Designing a minibinder against a Streptomyces DUF7878 protein

The target is a DUF7878 domain-containing protein from Streptomyces, possibly just one domain of it. The site is formed mainly by loops and helices, and it mixes nonpolar side chains with acidic and basic ones. All structures and binding effects here are model predictions, not experimental findings.

Target sequence: MRWNYMNFSVADLRGDTLADYLVNVEADFEIVEAGNEVYAEPAFPVAELARELSRWISVSEREPTDFCFASLSFEDPGAVRILRGAEGWLVGSALTPGELSSPQQWQELTEGIIEFIGHVRRDLEQVGIDTAFVLGDG

Starting binder, 84 residues: RRRRRRRRRSRRQFFFKFILSLFAEEGEEEYSEEELELIQEYRPIFLPSLNNPNATREELREVFLELYDVLSDIFEEYLEELEQ

This is the structural model for those sequences.
């Protein structure tokens, strides 16, 4: 499973508060499993997602729980969801509820997420943004 | 891009982007006198909350909702101008 994006953009970024970065650091985001699109969204708040996933991994290392992305940019939570199933972890979106991944094992799930967070961190660094501030000291 | 799924932007998201742009220090010379008065009144009150690195997403949402209560009229005018 790959957590990927392109067209990283700070075009709407005007201020330097935490809220500015969570709302206005955007990219065309996708989650793809074996060539099948699980979820995709243009102009997605990838820094906000990376921050929330980083926090979720940090708190969930001993006792993993479900993840539900509660974004400032969406009216309803769950644009990205990670749900515990009987055979592993299911990745999907409340926006496309019938499109769920196959069961993922915890290690391969978190390896893909950590790669995504690292991708966001590098792009933030390239535009001179304080990554410890935005991503929560990951 | 080859295949695009247009993001469904909510009225709330437009408001959040509007406020963040309004509170940015750059470009204040372009604001109306009414906008400058609102910025001077509310920015010092809310900016620390928007910049709190320990803020939860729910706390940030509550700040934006309070800002909506006080800035909704100017936001509605902005939306009308975009429609032309």
């Amino acid at each position: 499973m790959r957590w990927n994006y392109m067209n990283f953009s700070v075009a709407d970024l005007r201020g330097d508060t935490l809220a500015d970065y969570l709302v206005n650091v955007e990219a065309d985001f996708e989650i793809v499993e074996a060539g099948n699109e699980v979820y995709a969204e243009p102009a997605f708040p990838v820094a906000e997602l990376a921050r929330e996933l980083s926090r979720w991994i940090s708190v969930s290392e001993r006792e993993p729980t479900d993840f539900c992305f509660a974004s400032l940019s969406f009216e309803d939570p769950g644009a990205v969801r990670i749900l515990r199933g009987a055979e592993g972890w299911l990745v999907g979106s409340a926006l496309t509820p019938g499109e769920l991944s196959s069961p993922q094992q915890w290690q391969e799930l978190t390896e893909g997420i950590i790669e995504f967070i690292g991708h966001v961190r590098r792009d933030l660094e390239q535009v001179g943004i304080d990554t410890a501030f935005v991503l929560g000291d990951g | 891009r080859r295949r695009r799924r247009r993001r469904r932007r909510s009225r709330r998201q437009f408001f959040f982007k509007f406020i963040l742009s309004l509170f940015a220090e750059e470009g204040e010379e372009e604001y109306s006198e009414e906008e400058l008065e609102l910025i001077q009144e509310y920015r010092p009150i809310f900016l620390p909350s928007l910049n709190n690195p320990n803020a939860t997403r729910e706390e940030l949402r509550e700040v934006f909702l309070e800002l909506y209560d006080v800035l909704s009229d100017i936001f509605e005018e902005y939306l009308e101008e975009l429609e032309q």

The binder has an arginine-rich tail followed by three helices. Each round mutates the baseline, the best design so far, and is judged against it.

1. Problem: What does Gln13Glu, in the binder's first helix, do to predicted binding? Solution: Computed binding goes up, and the mutation enters the baseline. Glutamine only rests against target Ser73, whereas glutamate also hydrogen bonds to it. Binder Arg9 gains a salt bridge with target Glu26, and Arg7 meets target Phe74. These gains apparently outweigh placing a negative charge near the target's Glu26.

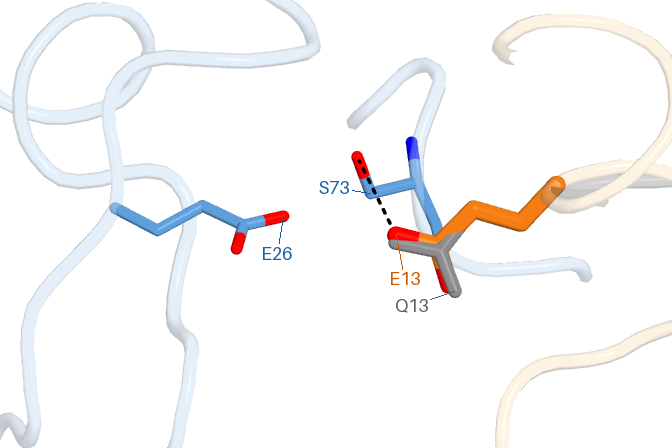
Gln13Glu beside target Glu26 and Ser73, with the old side chain gray, the new one orange and target residues blue. Dashes in these pictures mark polar contacts in a single prediction; the text goes by what most predictions agree on, which may be fewer bonds.

2. Problem: How does the binder fare with Leu20Ile, Glu26Met, Leu60Phe and Arg61Gln? Solution: Computed binding drops sharply. In helix 1, Ile20 still touches target Ala19, Asp20 and Val23, and in helix 3, Phe60 still touches target Leu72. Positions 26 and 61 give up only faint contacts, while binder Glu13 loses its hydrogen bond to target Ser73. These modest changes do not readily explain so large a fall.

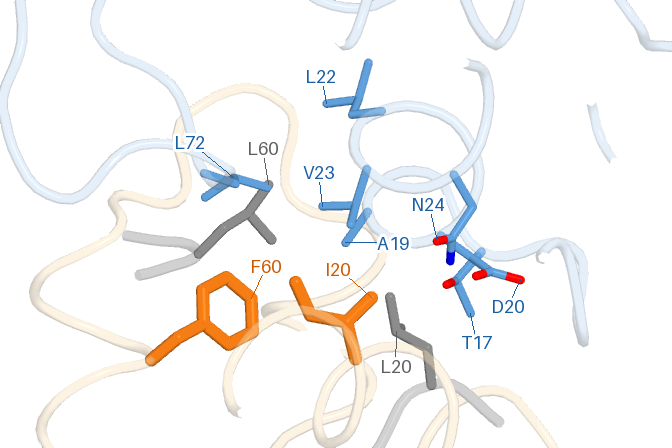
Leu20Ile and Leu60Phe among target residues including Ala19, Asp20, Val23 and Leu72.

3. Problem: What follows from Arg7Lys and Arg9Pro in the tail, with Leu50Phe in helix 2 and Leu60Gln in helix 3? Solution: The set is predicted to be severely damaging, and no reliable bound arrangement emerges. In the baseline, Arg7 lies against target Glu41 and Phe74, Arg9 pairs with target Glu26, and the leucines cover target Thr17, Ala19 and Leu72. Proline cannot form a salt bridge and glutamine is a polar substitute for leucine, but no single cause can be isolated.

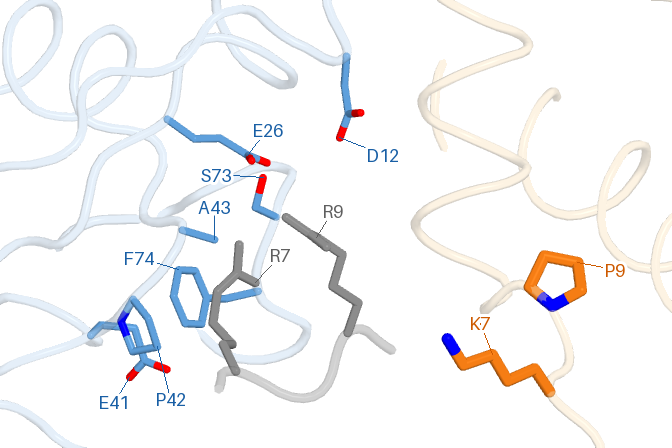
Arg7Lys and Arg9Pro laid onto the earlier design's pose, near target Glu26, Glu41, Ala43 and Phe74.

4. Problem: What happens when two leucines are shortened by Leu20Val and Leu50Val? Solution: Computed binding goes far down. Val20 keeps target Ala19 and Asp20 but no longer reaches Val23. Val50 retains its packing and backbone hydrogen bonding, although binder Leu47 leaves target Thr17 and Glu13 loses its bond to target Ser73. Valine, shorter and branched next to the backbone, may fill this surface poorly at one or both positions.

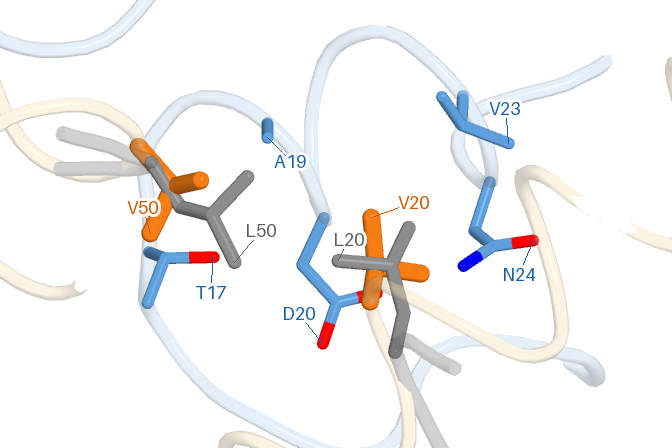
Leu20Val and Leu50Val near target Thr17, Ala19, Asp20 and Val23.

5. Problem: Where do Glu13Thr, Glu26Gln, Leu47Gln and Arg57Gly leave the design? Solution: They are predicted to be tolerated, without gain, so the baseline stays. Thr13 hydrogen bonds to the backbone of target Ser73, and Gln47 still lies against target Thr17. Gly57, in helix 3, surrenders arginine's contacts with target Ala70 and Ser71, and binder Arg7 loses its hold too. New hydrogen bonds from binder Ala55 and Arg61 may compensate.

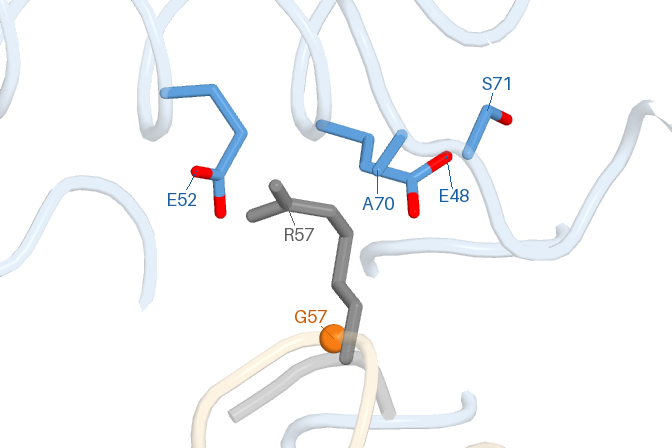
Arg57Gly near target Glu48, Glu52, Ala70 and Ser71.

6. Problem: Does Leu82Glu, near the end of helix 3, change anything? Solution: Computed binding is essentially unchanged, and the mutation is not kept. Neither side chain has a lasting contact with the target. Elsewhere, binder Arg57 now pairs with target Glu48 but also approaches the like charge of target Arg51.

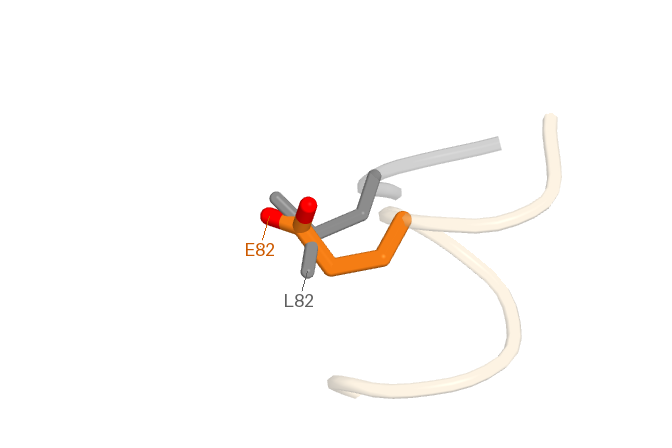
Leu82Glu, with no target residue close enough to be drawn.

7. Problem: What comes of Glu13Phe, Ala24Ile, Leu50Phe and Ala55Arg together? Solution: Computed binding falls steeply, with no dependable pose. Phenylalanine cannot make Glu13's hydrogen bond to target Ser73, and larger side chains replace Ala24, against target Arg14, and Leu50, against target Thr17 and Ala19. Leu50Phe also appears in round 3, so crowding there is a reasonable suspicion, though it is never tested alone.

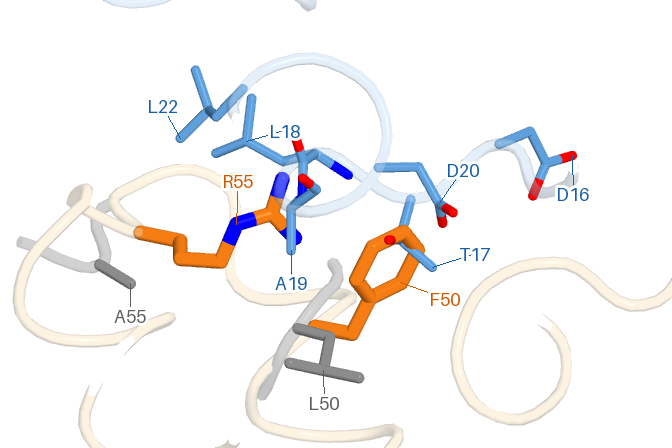
Leu50Phe and Ala55Arg laid onto the earlier design's pose, near target Thr17, Leu18 and Ala19.

8. Problem: How does helix 1 take Phe16Trp? Solution: The mutation is predicted to be damaging. Phenylalanine sits against target Leu72, and tryptophan touches Val23 as well. However, binder Lys17 loses target Val23, Glu13 loses its bond to target Ser73, and Leu47 leaves target Thr17. Despite new contacts from binder Ser10 and Arg12, the double ring seems to unsettle more than it adds.

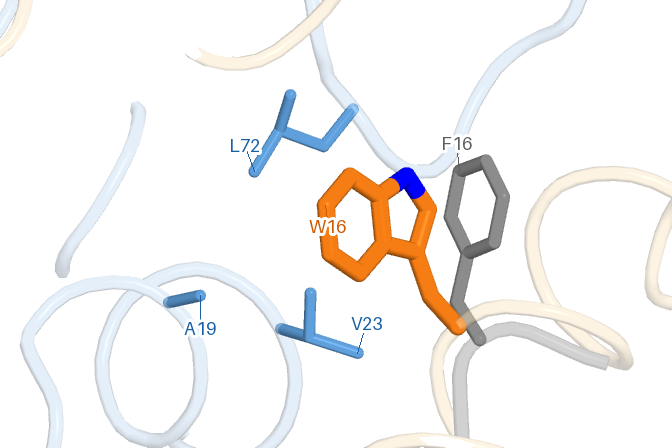
Phe16Trp near target Ala19, Val23 and Leu72.

9. Problem: What is the effect of replacing two arginines through Arg12Gln and Arg57Ala? Solution: The pair is predicted to be advantageous, and both join the baseline. In helix 1, Gln12 gives up a hydrogen bond to the backbone of target Phe74 and only grazes Glu75. Ala57 keeps just its packing on target Ala70. Binder Arg61 now hydrogen bonds to the backbones of target Ser71 and Phe74, and binder Glu26 meets target Arg14. Removing the long side chains may let Arg61 settle, but the credit cannot be divided.

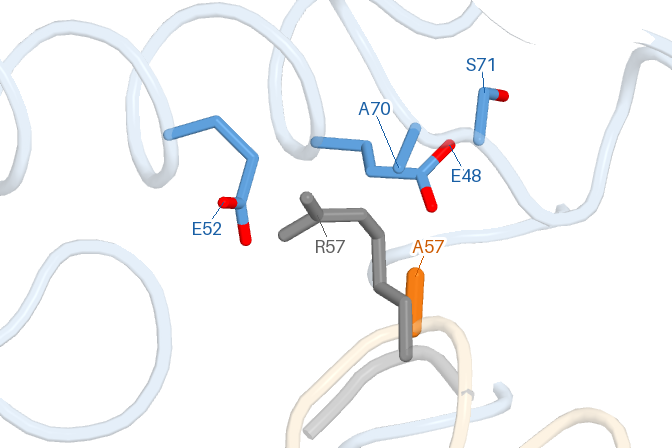
Arg57Ala near target Glu48, Glu52, Ala70 and Ser71.

10. Problem: How do Arg7His and Leu20Gly affect the complex? Solution: Computed binding goes down heavily, and the binder shifts position. His7 still touches target Glu41 and Phe74 but lacks arginine's hydrogen bonds to the backbones of Pro42, Ala43 and Ser73. Gly20 has no side chain to cover target Ala19 and Val23, and glycine tends to weaken helices. Either loss could contribute.

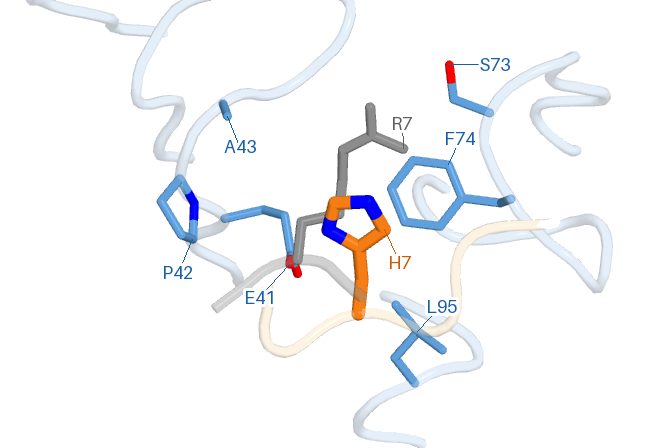
Arg7His, with the old binder laid onto the new pose, near target Glu41, Pro42, Ala43 and Phe74.

11. Problem: What about Arg6Thr and Arg9Met in the tail, with Pro53Glu and Asn54Gly in the loop after helix 2? Solution: The prediction is strongly unfavorable, and the binder finds no convincing placement. Arg6 and Asn54 have only marginal contacts in the baseline. Arg9, however, pairs with target Glu26, and Pro53 leans on target Phe133 while its backbone bonds to target Arg51 and Arg55. Losing that charge or loosening the loop could be responsible.

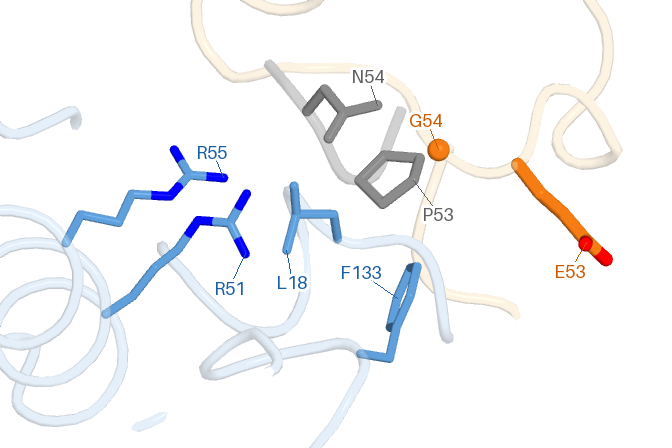
Pro53Glu and Asn54Gly laid onto the earlier design's pose, near target Arg51, Arg55 and Phe133.

12. Problem: What results from Arg1Gly, Arg4Ile, Ser21Ala and Ala57Ile? Solution: Computed binding rises, and all four are carried forward. Positions 1 and 4 make no stable contact before or after, and position 21 still just brushes target Arg14. Whereas Ala57 touches only target Ala70, Ile57 also reaches Glu48, Glu52, Ser71 and Leu72. The backbone of binder Ala55 gains bonds to target Arg51 and Arg55. Fuller packing at 57 is a plausible explanation, although this round does not isolate it.

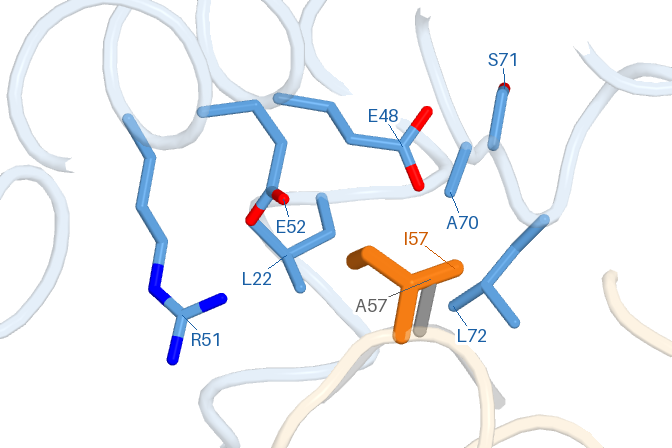
Ala57Ile among target residues including Glu48, Glu52, Ala70, Ser71 and Leu72.

13. Problem: How does the design respond to Arg3Asn, Arg5Ser, Leu20Arg and Ala24Arg? Solution: They are predicted to be highly damaging. Arg20 and Arg24 form salt bridges with target Asp20 and Asp16, respectively, but position 20 abandons target Ala19 and Val23. The tail loses Arg3's salt bridge with target Glu99 and some of Arg7's contacts. New charge pairs, which must compete with water, apparently do not repay these losses.

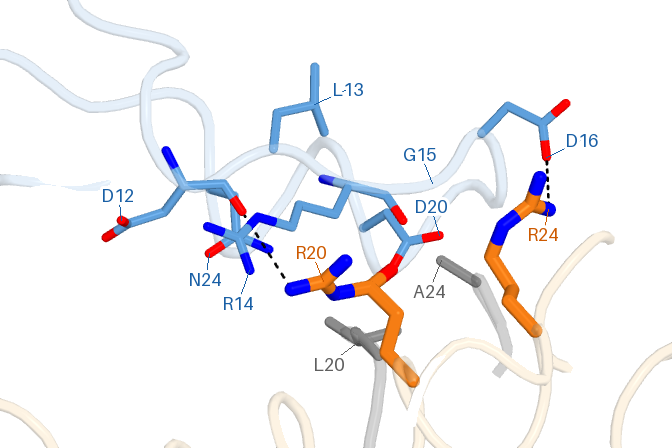
Leu20Arg and Ala24Arg near target Arg14, Gly15, Asp16 and Asp20.

14. Problem: Which way do Arg3Glu, Arg5Glu, Leu50Lys and Leu60Val move the prediction? Solution: Computed binding goes sharply down, and the pose changes. Lys50 pairs with target Asp16, but leucine's packing on target Ala19 and its backbone bonds to Leu18 and Ala19 disappear. Val60 still touches target Leu72. Both new glutamates stay off the target and binder Arg7 loses contacts, perhaps because acidic target residues repel a less positive tail.

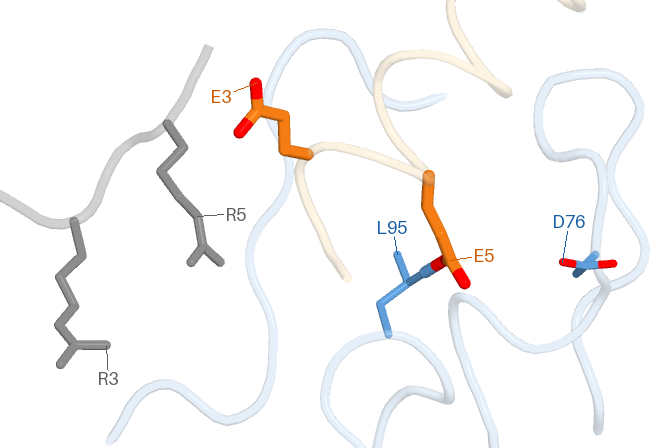
Arg5Glu and Arg3Glu, with the old binder laid onto the new pose, near target Asp76 and Leu95.

15. Problem: What does Phe16Tyr do in helix 1? Solution: It is predicted to be tolerated, with no advantage, and the baseline is retained. Tyrosine rests on target Leu72 as phenylalanine does, and its hydroxyl finds no target partner. Taken with round 8, this suggests that a single ring suits the space better than a double one.

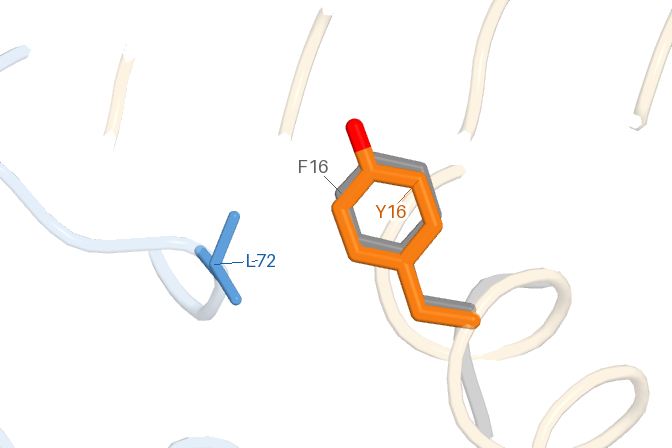
Phe16Tyr beside target Leu72.

16. Problem: Does Asn54Asp, in the loop after helix 2, make a difference? Solution: Computed binding holds about level, so asparagine stays. It skims target Arg51 and Arg55, while aspartate skims only Arg51. No salt bridge forms, so nearby opposite charges appear insufficient by themselves.

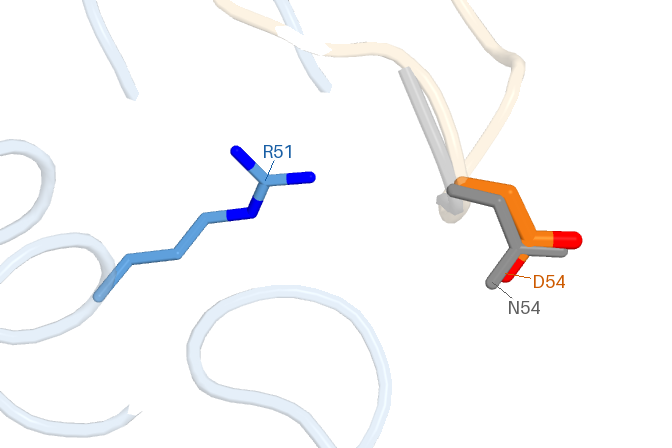
Asn54Asp beside target Arg51.

17. Problem: What is the consequence of Ile19Val in helix 1? Solution: The prediction hardly moves, and the mutation is left out. Neither residue makes a persistent target contact, which probably explains why the lost methyl group goes unnoticed.

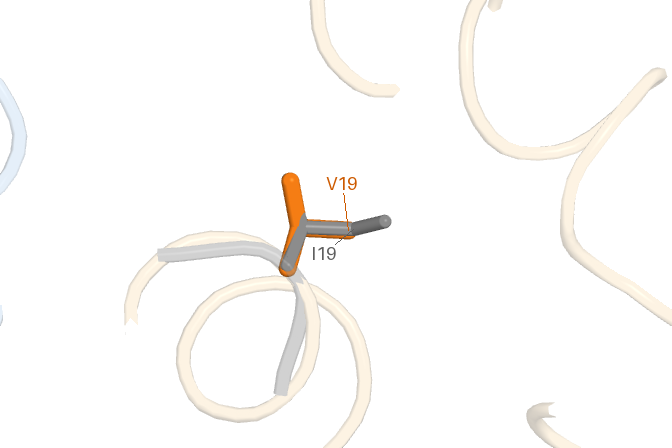
Ile19Val, with no target residue near enough to be drawn.

18. Problem: How does helix 2 respond to Asn51Phe? Solution: Computed binding plunges, and no trustworthy pose remains. Binder Asn51 fits against target Thr17 and Phe133 while hydrogen bonding to the backbone of Leu18. Phenylalanine cannot make that side-chain bond and is probably too large for the space.

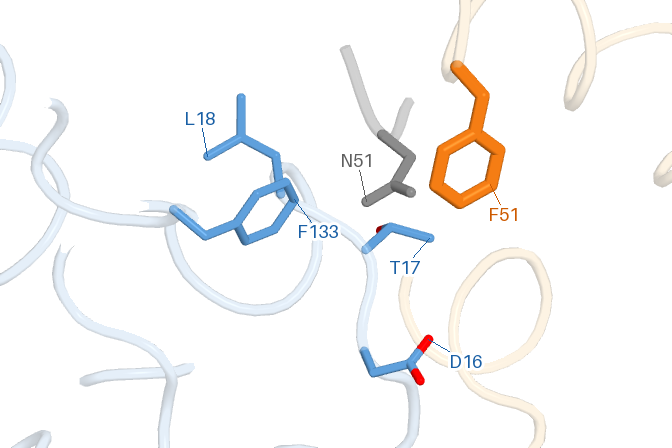
Asn51Phe laid onto the earlier design's pose, near target Thr17, Leu18 and Phe133.

The best design comes from round 12 and differs from the start by Arg1Gly, Arg4Ile, Arg12Gln, Gln13Glu, Ser21Ala and Arg57Ile. Its computed binding is far better than the starting binder's, and its interface is predicted with confidence.

Final sequence: GRRIRRRRRSRQEFFFKFILALFAEEGEEEYSEEELELIQEYRPIFLPSLNNPNATIEELREVFLELYDVLSDIFEEYLEELEQ

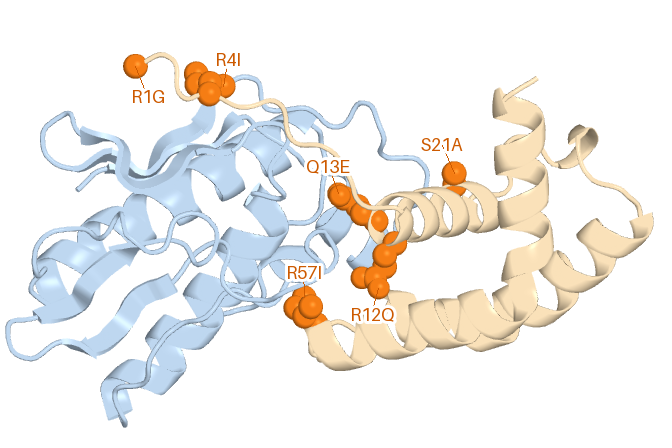
The final complex, with the target pale blue, the binder pale orange and side chains that differ from the start as orange spheres.

The predictions favor a nonpolar center: binder Leu20 and Leu50 over target Ala19, Phe16, Leu60 and Phe64 around target Leu72, and Ile57 beside target Ala70. Phenylalanine or tyrosine serves at 16. Around this center, they favor polar groups that find hydrogen bonds: Asn51 to the backbone of target Leu18, Glu13 to target Ser73, and Arg61 to the backbones of target Ser71 and Phe74. The best design also keeps Pro53 against target Phe133, and Arg3, Arg7 and Lys17 facing acidic target residues, as does Arg9.

The clearest things to avoid, because they are tested alone, are phenylalanine at binder position 51 and tryptophan at 16. Every variant replacing Leu20, Leu50 or Leu60 also has much poorer predicted binding, though always with other mutations present. Above all, the predictions discourage trading close nonpolar packing for new salt bridges.